# Fitting a helical minibinder to an Asgard nucleotidyltransferase domain

How do you grip a surface where oily side chains lie among charged ones? The hydrophobic parts favor being covered, while the charges and exposed backbone need partners to replace the water they lose. That is the problem at this site on a polymerase beta nucleotidyltransferase domain-containing protein from the Asgard group.

The target sequence: MNQEGFLDEIVAKIREELGDQVDFIVLFGSMSTGETHPLSDIDIGVRISNPRKNLHLVYADLLSLFDFVEKGESPKIDVTLLNLADLTLLYRVVRDGQLLYTRDEEVWPRFVEYVLVRYPDWEYYIQDYLRQSLGAEQ

The starting binder, 64 residues folded into two helices: SRIRELEEEVERLIEEIREKLRESREAKKRGDEEEYRRLRREAKSLARRLMEVQKELWREKLKQ

The predicted pose of the binder on its target:
């Protein structure tokens, strides 16, 4: 099975379960960073638009869709509800993610804006500081 | 390599988006609604380009 067809099936399954509330679905993690192997983990992020939903119940539903993937003979699918994720994970999604589905063309740019306004360029500033202040010692 | 070039483009786009968002906040502070909306549209366009670059980066990594 080619990976695009497999990813399309994952997207369809999530959309069937959650319906119109899905804002976007994104691939990220080790698959997006070049650590590809037939049995590599598949990290899927899902963001929904409904702030009045019980997010933990939605997340439990998402997890149950992929319960049977733990057996190690097939790719492990890790699903994350991005509405519950911290900014560090959300930044990884912006930097490394591949958008698999979006409800409309405004959703992804708005998410990118949300993250980049709020997530400090902490790692860049720390690495730059270390390079300038401690680089001679290393 | 092609992968390194695409990774560098991702970083450039992220920085460009941050610059546009910073400029848009300054425009909003001075009441320049036209410039604010223009800069927000530009940031949106850049975010779409980021998405396309990431799509290509993904495909290049699958070839390895």
């Amino acid at each position: 099975m080619n990976q695009e067809g497999f990813l399309d099936e994952i997207v369809a399954k999530i959309r069937e379960e959650l319906g119109d509330q899905v804002d976007f679905i994104v691939l990220f993690g080790s698959m997006s960073t070049g650590e590809t192997h037939p049995l590599s983990d598949i990290d899927i992020g899902v963001r929904i638009s409904n702030p009045r939903k019980n997010l933990h119940l939605v997340y439990a539903d998402l997890l149950s869709l992929f319960d049977f993937v733990e057996k190690g003979e097939s790719p492990k699918i890790d699903v994350t509800l991005l509405n519950l994720a911290d900014l560090t994970l959300l930044y990884r999604v912006v930097r490394d993610g591949q958008l698999l589905y979006t409800r409309d063309e405004e959703v992804w740019p708005r998410f990118v804006e949300y993250v980049l306004v709020r997530y400090p360029d902490w790692e860049y500033y720390i690495q730059d500081y270390l390079r300038q202040s401690l680089g001679a010692e290393q | 390599s092609r992968i390194r070039e695409l990774e560098e483009e991702v970083e450039r786009l992220i920085e460009e988006i941050r610059e546009k968002l910073r400029e848009s906040r300054e425009a909003k502070k001075r009441g320049d609604e036209e410039e604010y909306r223009r800069l927000r549209r530009e940031a949106k366009s850049l975010a779409r380009r980021l998405m396309e670059v990431q799509k290509e980066l993904w495909r290049e990594k699958l070839k390895q």

Every structure and binding outcome here is a computed prediction, not a laboratory measurement. In each round, a script edits the current lead, meaning the best design so far. Edits always refer to the binder.

## Around target R95 and Q98

What is the expected effect of E11D+K29L+Q54N? It is expected to enhance binding, and this design becomes the current lead. On the binder's first helix, E11 only grazes target R95, whereas the shorter D11 forms a salt bridge with it. Binder V10 also settles against that arginine.

On the second helix, Q54 hydrogen-bonds to the backbone of target V94 and R95. N54 bonds to the backbone of target R95 and G97 instead, and rests against D96 and G97. Binder position 29 has no stable contact either way. Better polar pairing plausibly helps, but no single edit can take the credit.

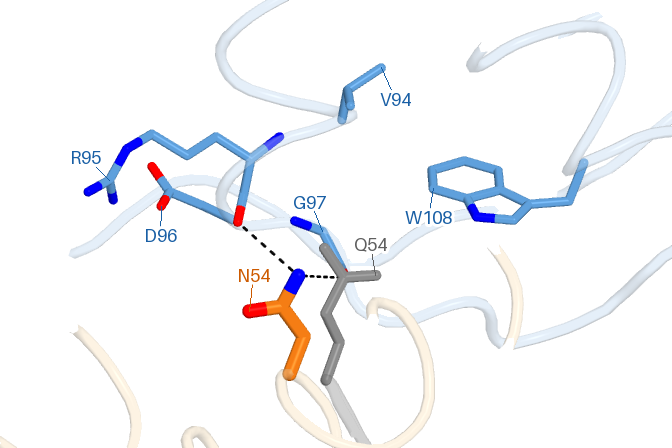
Q54N beside target V94, R95, D96, G97 and W108, with the old side chain in gray, the new one in orange and target residues in blue. The close-ups each come from a single predicted structure, whose polar contacts are dashed; the text follows the consensus of the predictions, so the two can differ.

Does K55M leave predicted binding increased, decreased or unchanged? Sharply decreased, so K55 stays. This second-helix lysine lies against target Q98, which methionine hardly reaches. Binder R18 and R22 also lose their packing against target D121 and Y124. Lysine's charged tip may suit the polar glutamine better than a thioether does.

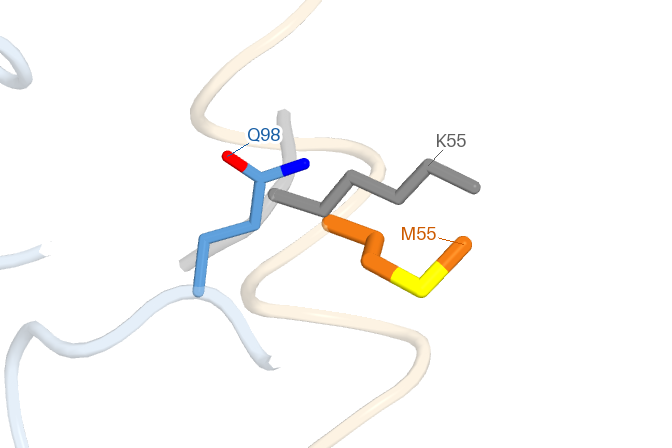
K55M next to target Q98.

## The first helix's contact face

Does L21E bring stronger binding than the current lead? No, predicted binding is far weaker, and the edit is dropped. Binder L21 leans on target E113, while the glutamate variant cannot be placed reliably on the target. Putting an acid beside another acid, at the cost of a hydrophobic surface, is a likely cause.

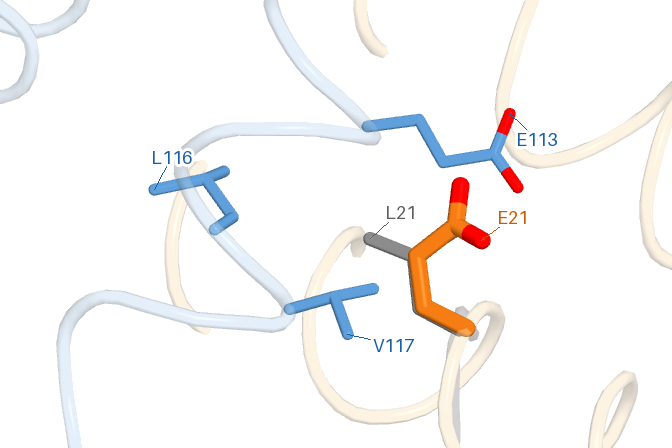
L21E near target E113, L116 and V117.

What is I14G likely to do to binding? Likely diminish it greatly, so I14 remains. The isoleucine presses against target R95, and with glycine no dependable bound arrangement emerges. Glycine offers no side chain for packing and tends to loosen helices, and either could matter.

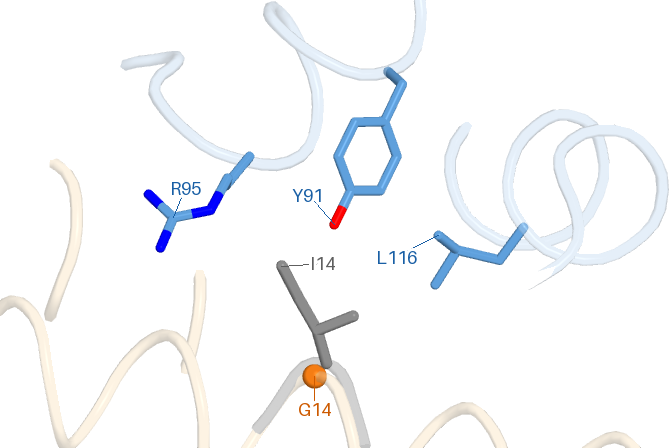
I14G, with the variant laid onto the earlier design's pose, near target Y91, R95 and L116.

How would you describe the impact of R22L? Negligible, most likely, and the current lead stands. Binder R22 rests on target Y124, while leucine finds no lasting partner. Binder I14 gains contact with target L116 as R18 and N54 lose some of theirs. The arginine's contact appears dispensable.

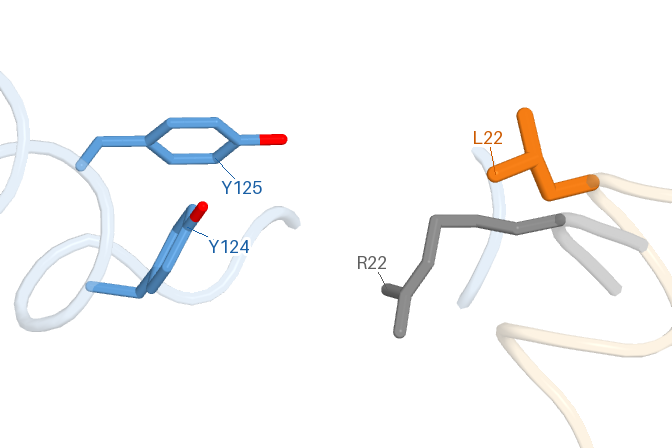
R22L beside target Y124 and Y125.

## Along the second helix, from target W108 to M31

What effect should we expect from M51A? It is expected to strengthen binding, and it joins the current lead. Binder M51 touches target L99, but the smaller alanine touches both L99 and W108. Nearby, the backbone of binder A47 gains a hydrogen bond to target W108, and binder R48 settles on target E105. Removing a long, flexible side chain may let the helix seat more snugly.

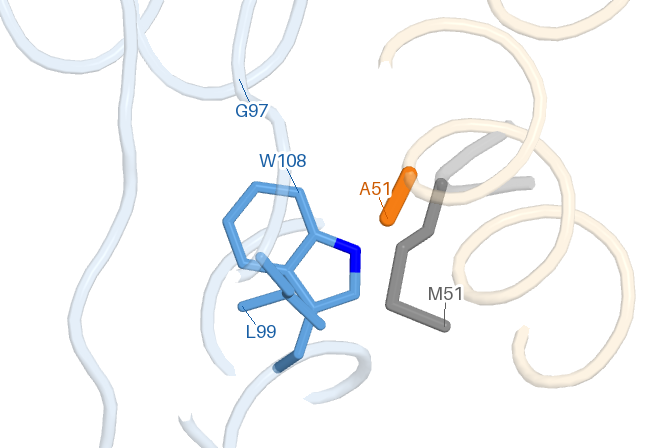
M51A among target G97, L99 and W108.

Is predicted binding increased, decreased or unchanged by R18I+A47F+A51F? Greatly decreased, and none of these edits is kept. On the first helix, I18 still touches target L116 but gives up arginine's salt bridge to target D121 and hydrogen bond to the Y119 backbone. Binder F47 reaches target E113 but loses the backbone bond to W108, and binder F51 holds only target L99.

The whole binder shifts, and R48 loses its hold on target E105. Rings replacing alanines may wedge the helix out of place, though this round cannot separate the edits.

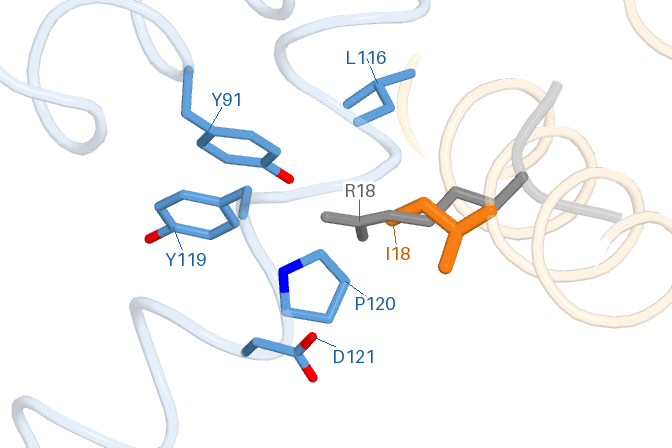
R18I with target Y91, L116, Y119, P120 and D121.

Does E35A make binding stronger? No, predicted binding matches the current lead, which stays. Neither glutamate nor alanine at this second-helix position engages the target steadily, so there is probably little to gain or lose.

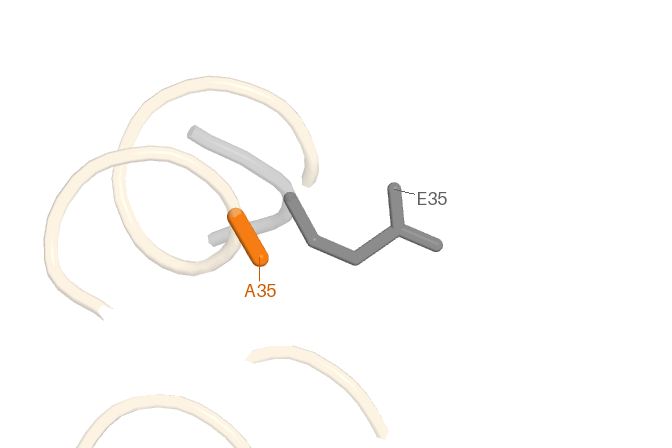
E35A, with no target residue close enough to be drawn.

What will K61L probably do to binding? Probably weaken it severely, so it is discarded. Near the end of the second helix, K61 just brushes target M31, and leucine packs against it more fully. However, binder R59 loses its salt bridge to target E4. Losing that pairing or lysine's charge may outweigh the new hydrophobic contact.

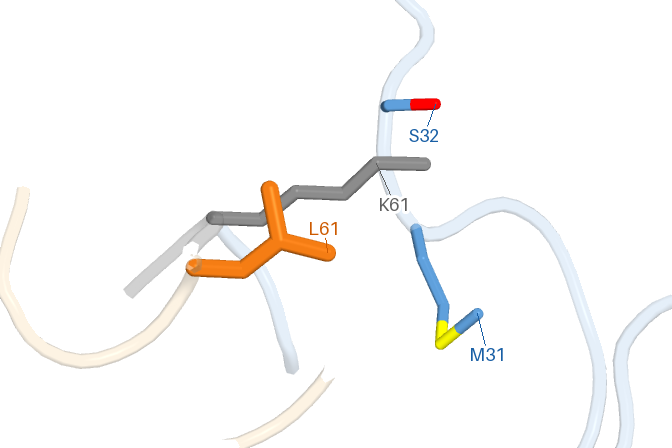
K61L beside target M31 and S32.

What sort of impact does R48W have? Positive, most likely, and W48 enters the current lead. Binder R48 lies against target E105 and P109 and forms a salt bridge with E106. Tryptophan surrenders the bridge but keeps that packing and a hydrogen bond to the target's E105 backbone, while spreading across target L99, T102 and W108.

The broad ring plausibly shields this partly hydrophobic patch from water. That seems to repay losses elsewhere, including binder A51's contact with target L99 and binder N54's bond to target G97.

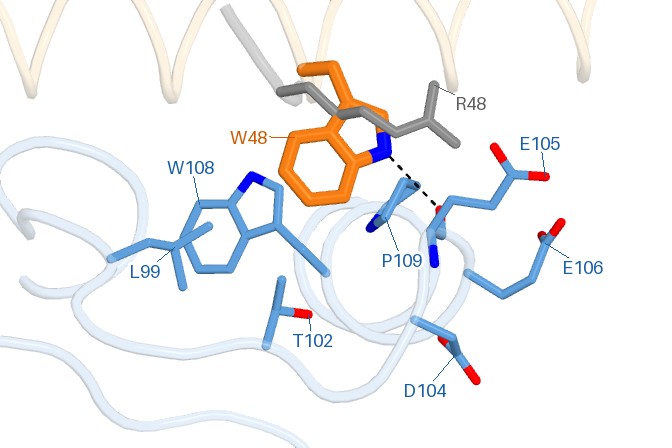
R48W among target L99, T102, E105, E106, W108 and P109.

What is the expected result of W48H+W58L+L62W? It is expected to diminish binding greatly, so the current lead holds. Histidine keeps the backbone bond to target E105 but no longer covers target L99, T102 or W108. Binder W58 spans target L27, S32 and Q98, whereas leucine reaches only Q98.

Binder W62, replacing an unengaged leucine, hydrogen-bonds to target Q3 and touches L7 and M31. Those gains apparently cannot offset shrinking both existing tryptophans, although each edit's share is unknown.

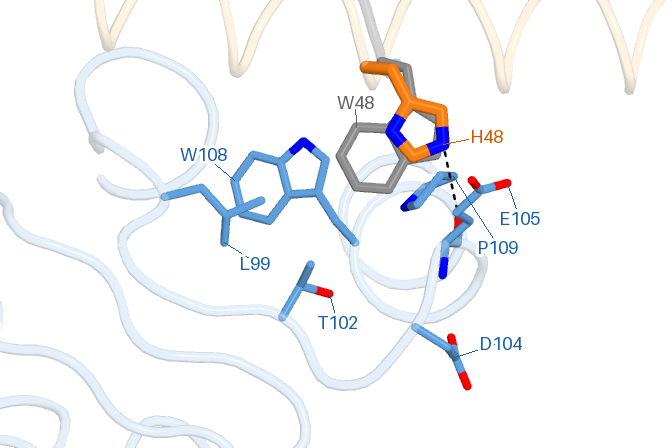
W48H near target L99, T102, E105, W108 and P109.

Does A51L raise predicted binding, lower it or leave it unchanged? It is essentially unchanged, and A51 stays. Leucine adds target L99 to alanine's contact with W108, but binder W48 loses touch with target T102 and W108. These binder neighbors may compete for the same patch, so that one's gain cancels the other's loss.

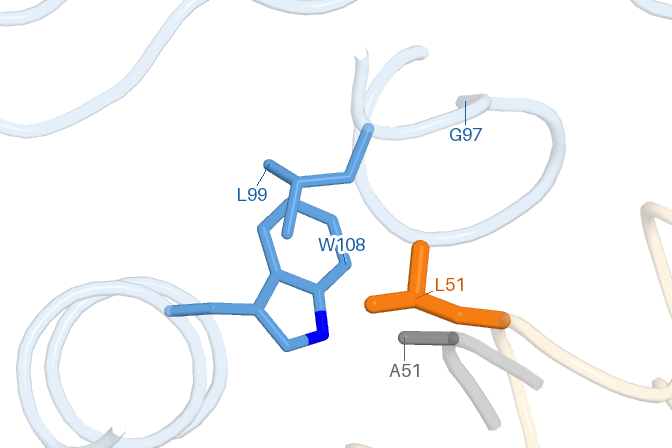
A51L among target G97, L99 and W108.

Does N54Y produce stronger binding than the current lead? No, predicted binding falls steeply, and N54 is retained. Asparagine hydrogen-bonds to the backbone of target R95 and nestles against D96, while the tyrosine variant has no trustworthy placement. Glutamine and asparagine both reach the target backbone from here, suggesting a space suited to an amide and too tight for a ring.

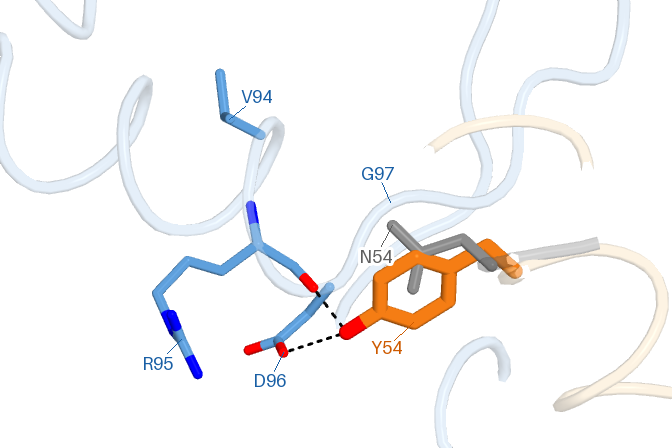
N54Y beside target V94, R95, D96 and G97.

## Around target L116 and out to the rim

What is R22M+K44G+Q64F likely to do to binding? Likely nothing much, and the edits are set aside. Binder R22 has no stable partner in the current lead, while methionine meets target W122, Y125, I126 and Y129. On the second helix, G44 forfeits lysine's salt bridge to target E106 and most of its contact with P109. The binder's terminal position 64 stays unengaged. A hydrophobic gain may be balancing a polar loss, but neither is tested alone.

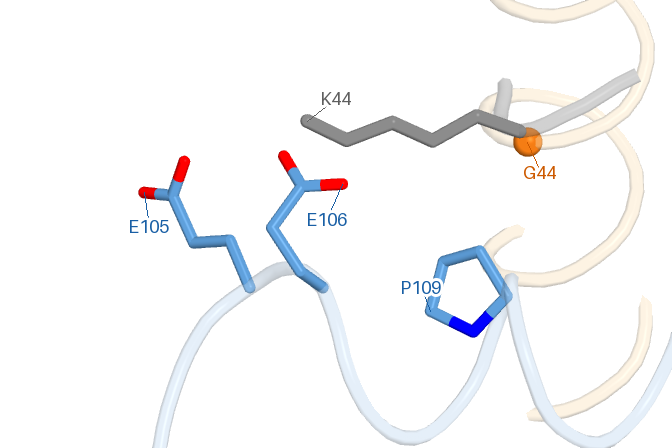
K44G near target E105, E106 and P109.

How should we describe the impact of L21I? Most likely negligible, so L21 stays. Isoleucine preserves leucine's contact with target E113 and adds V117. Set beside the glutamate result, this suggests that hydrophobic character matters more here than where the side chain branches.

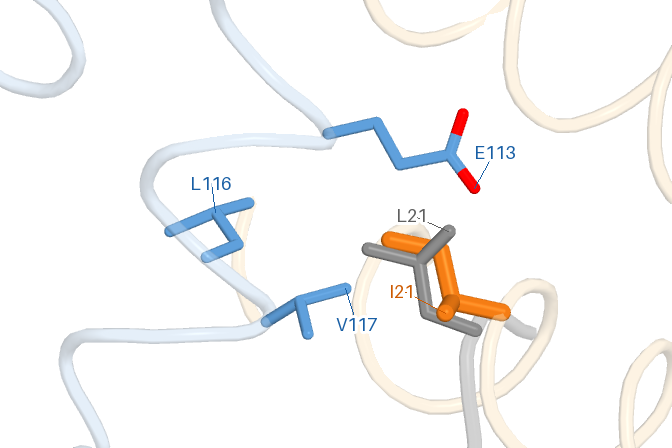
L21I near target E113, L116 and V117.

What effect is E15V expected to have on binding? Essentially none, and it is not adopted. On the first helix, E15 sits near the like charge of target D121. Valine removes that pairing without making a steady contact of its own. Perhaps water already screens the repulsion.

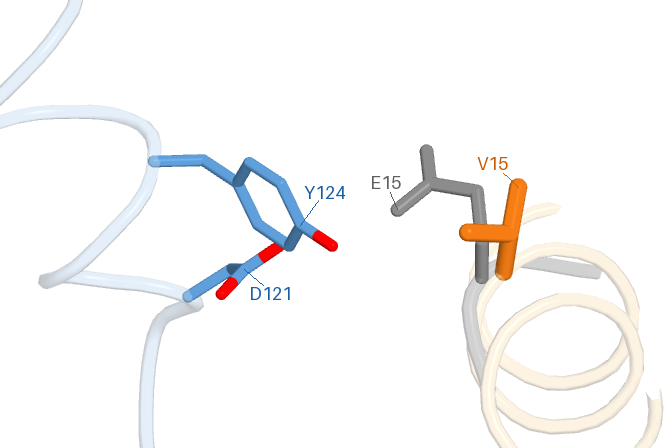
E15V beside target D121 and Y124.

With R18I alone, is predicted binding increased, decreased or unchanged? About unchanged, so R18 remains. Arginine hydrogen-bonds to the backbone of target L116 and Y119 and lies across L116, P120 and D121. Isoleucine keeps only the packing against target L116 and P120, which appears sufficient. This points toward the phenylalanines as the trouble in R18I+A47F+A51F, although that round starts from an earlier lead.

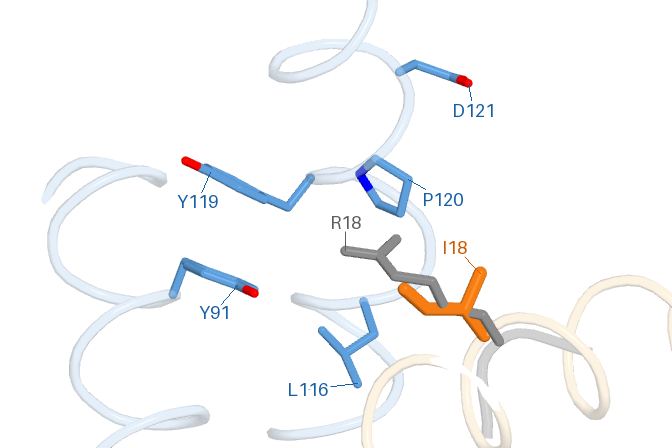
R18I near target Y91, L116, Y119, P120 and D121.

Does K61R bring about stronger binding? No, predicted binding is level with the current lead, which keeps K61. Lysine now rests on target T33 and G34, whereas arginine makes no persistent contact. Since leucine here is predicted to be costly, positive charge or polarity may count for more than those particular contacts.

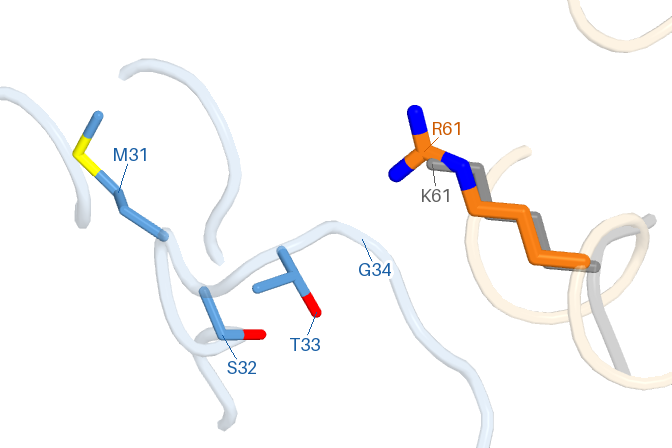
K61R near target M31, S32, T33 and G34.

What is I14S likely to do to binding? Likely diminish it, so the edit is dropped. Binder I14 lies against target R95 and L116, both of which serine only skims. Binder N54 regains its bond to the backbone of target G97, apparently without making up the difference. As with glycine, lost hydrophobic bulk is the probable cause.

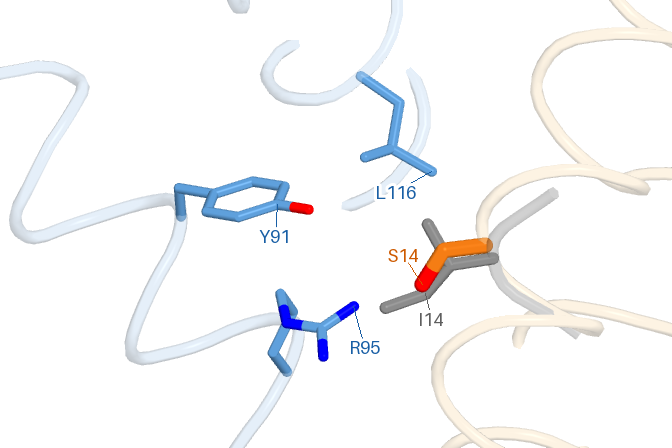
I14S near target Y91, R95 and L116.

## The whole interface

The best design overall carries E11D+K29L+R48W+M51A+Q54N. It is predicted to bind far better than the starting binder, and its interface is modelled with confidence.

Its sequence: SRIRELEEEVDRLIEEIREKLRESREAKLRGDEEEYRRLRREAKSLAWRLAEVNKELWREKLKQ

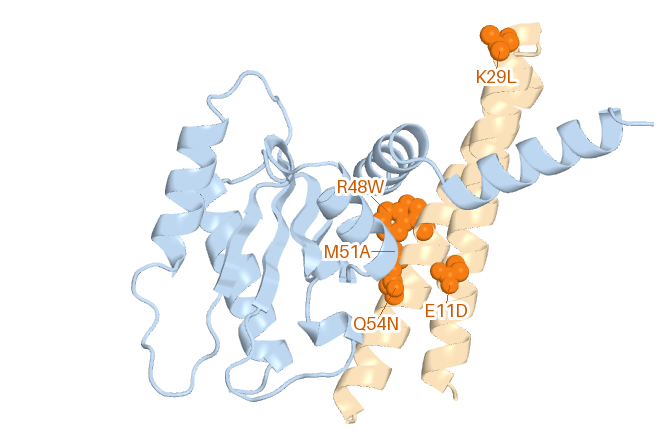
The whole final complex, with the target in pale blue, the binder in pale orange and side chains that differ from the start as orange spheres.

On the binder's first helix, the predictions favor hydrophobic side chains at positions 14 and 21: isoleucine against target R95 and L116, and leucine or isoleucine against target E113. Binder D11 pairs with target R95, though its benefit is seen only alongside other edits. Binder positions 15, 18 and 22 are more forgiving.

On the second helix, they favor tryptophan at 48 over target L99, W108 and P109, with alanine or leucine beside it at 51 and a small amide at 54 facing the target backbone. They also support keeping binder K55 against target Q98 and a positive residue at 61. Binder A47 and W58 look worth preserving, on evidence from combined edits only.

The predictions argue against shrinking binder position 14, placing an acid at 21, swapping the lysines at 55 or 61 for hydrophobic residues, and putting aromatic rings at 54 or at 47 and 51 together.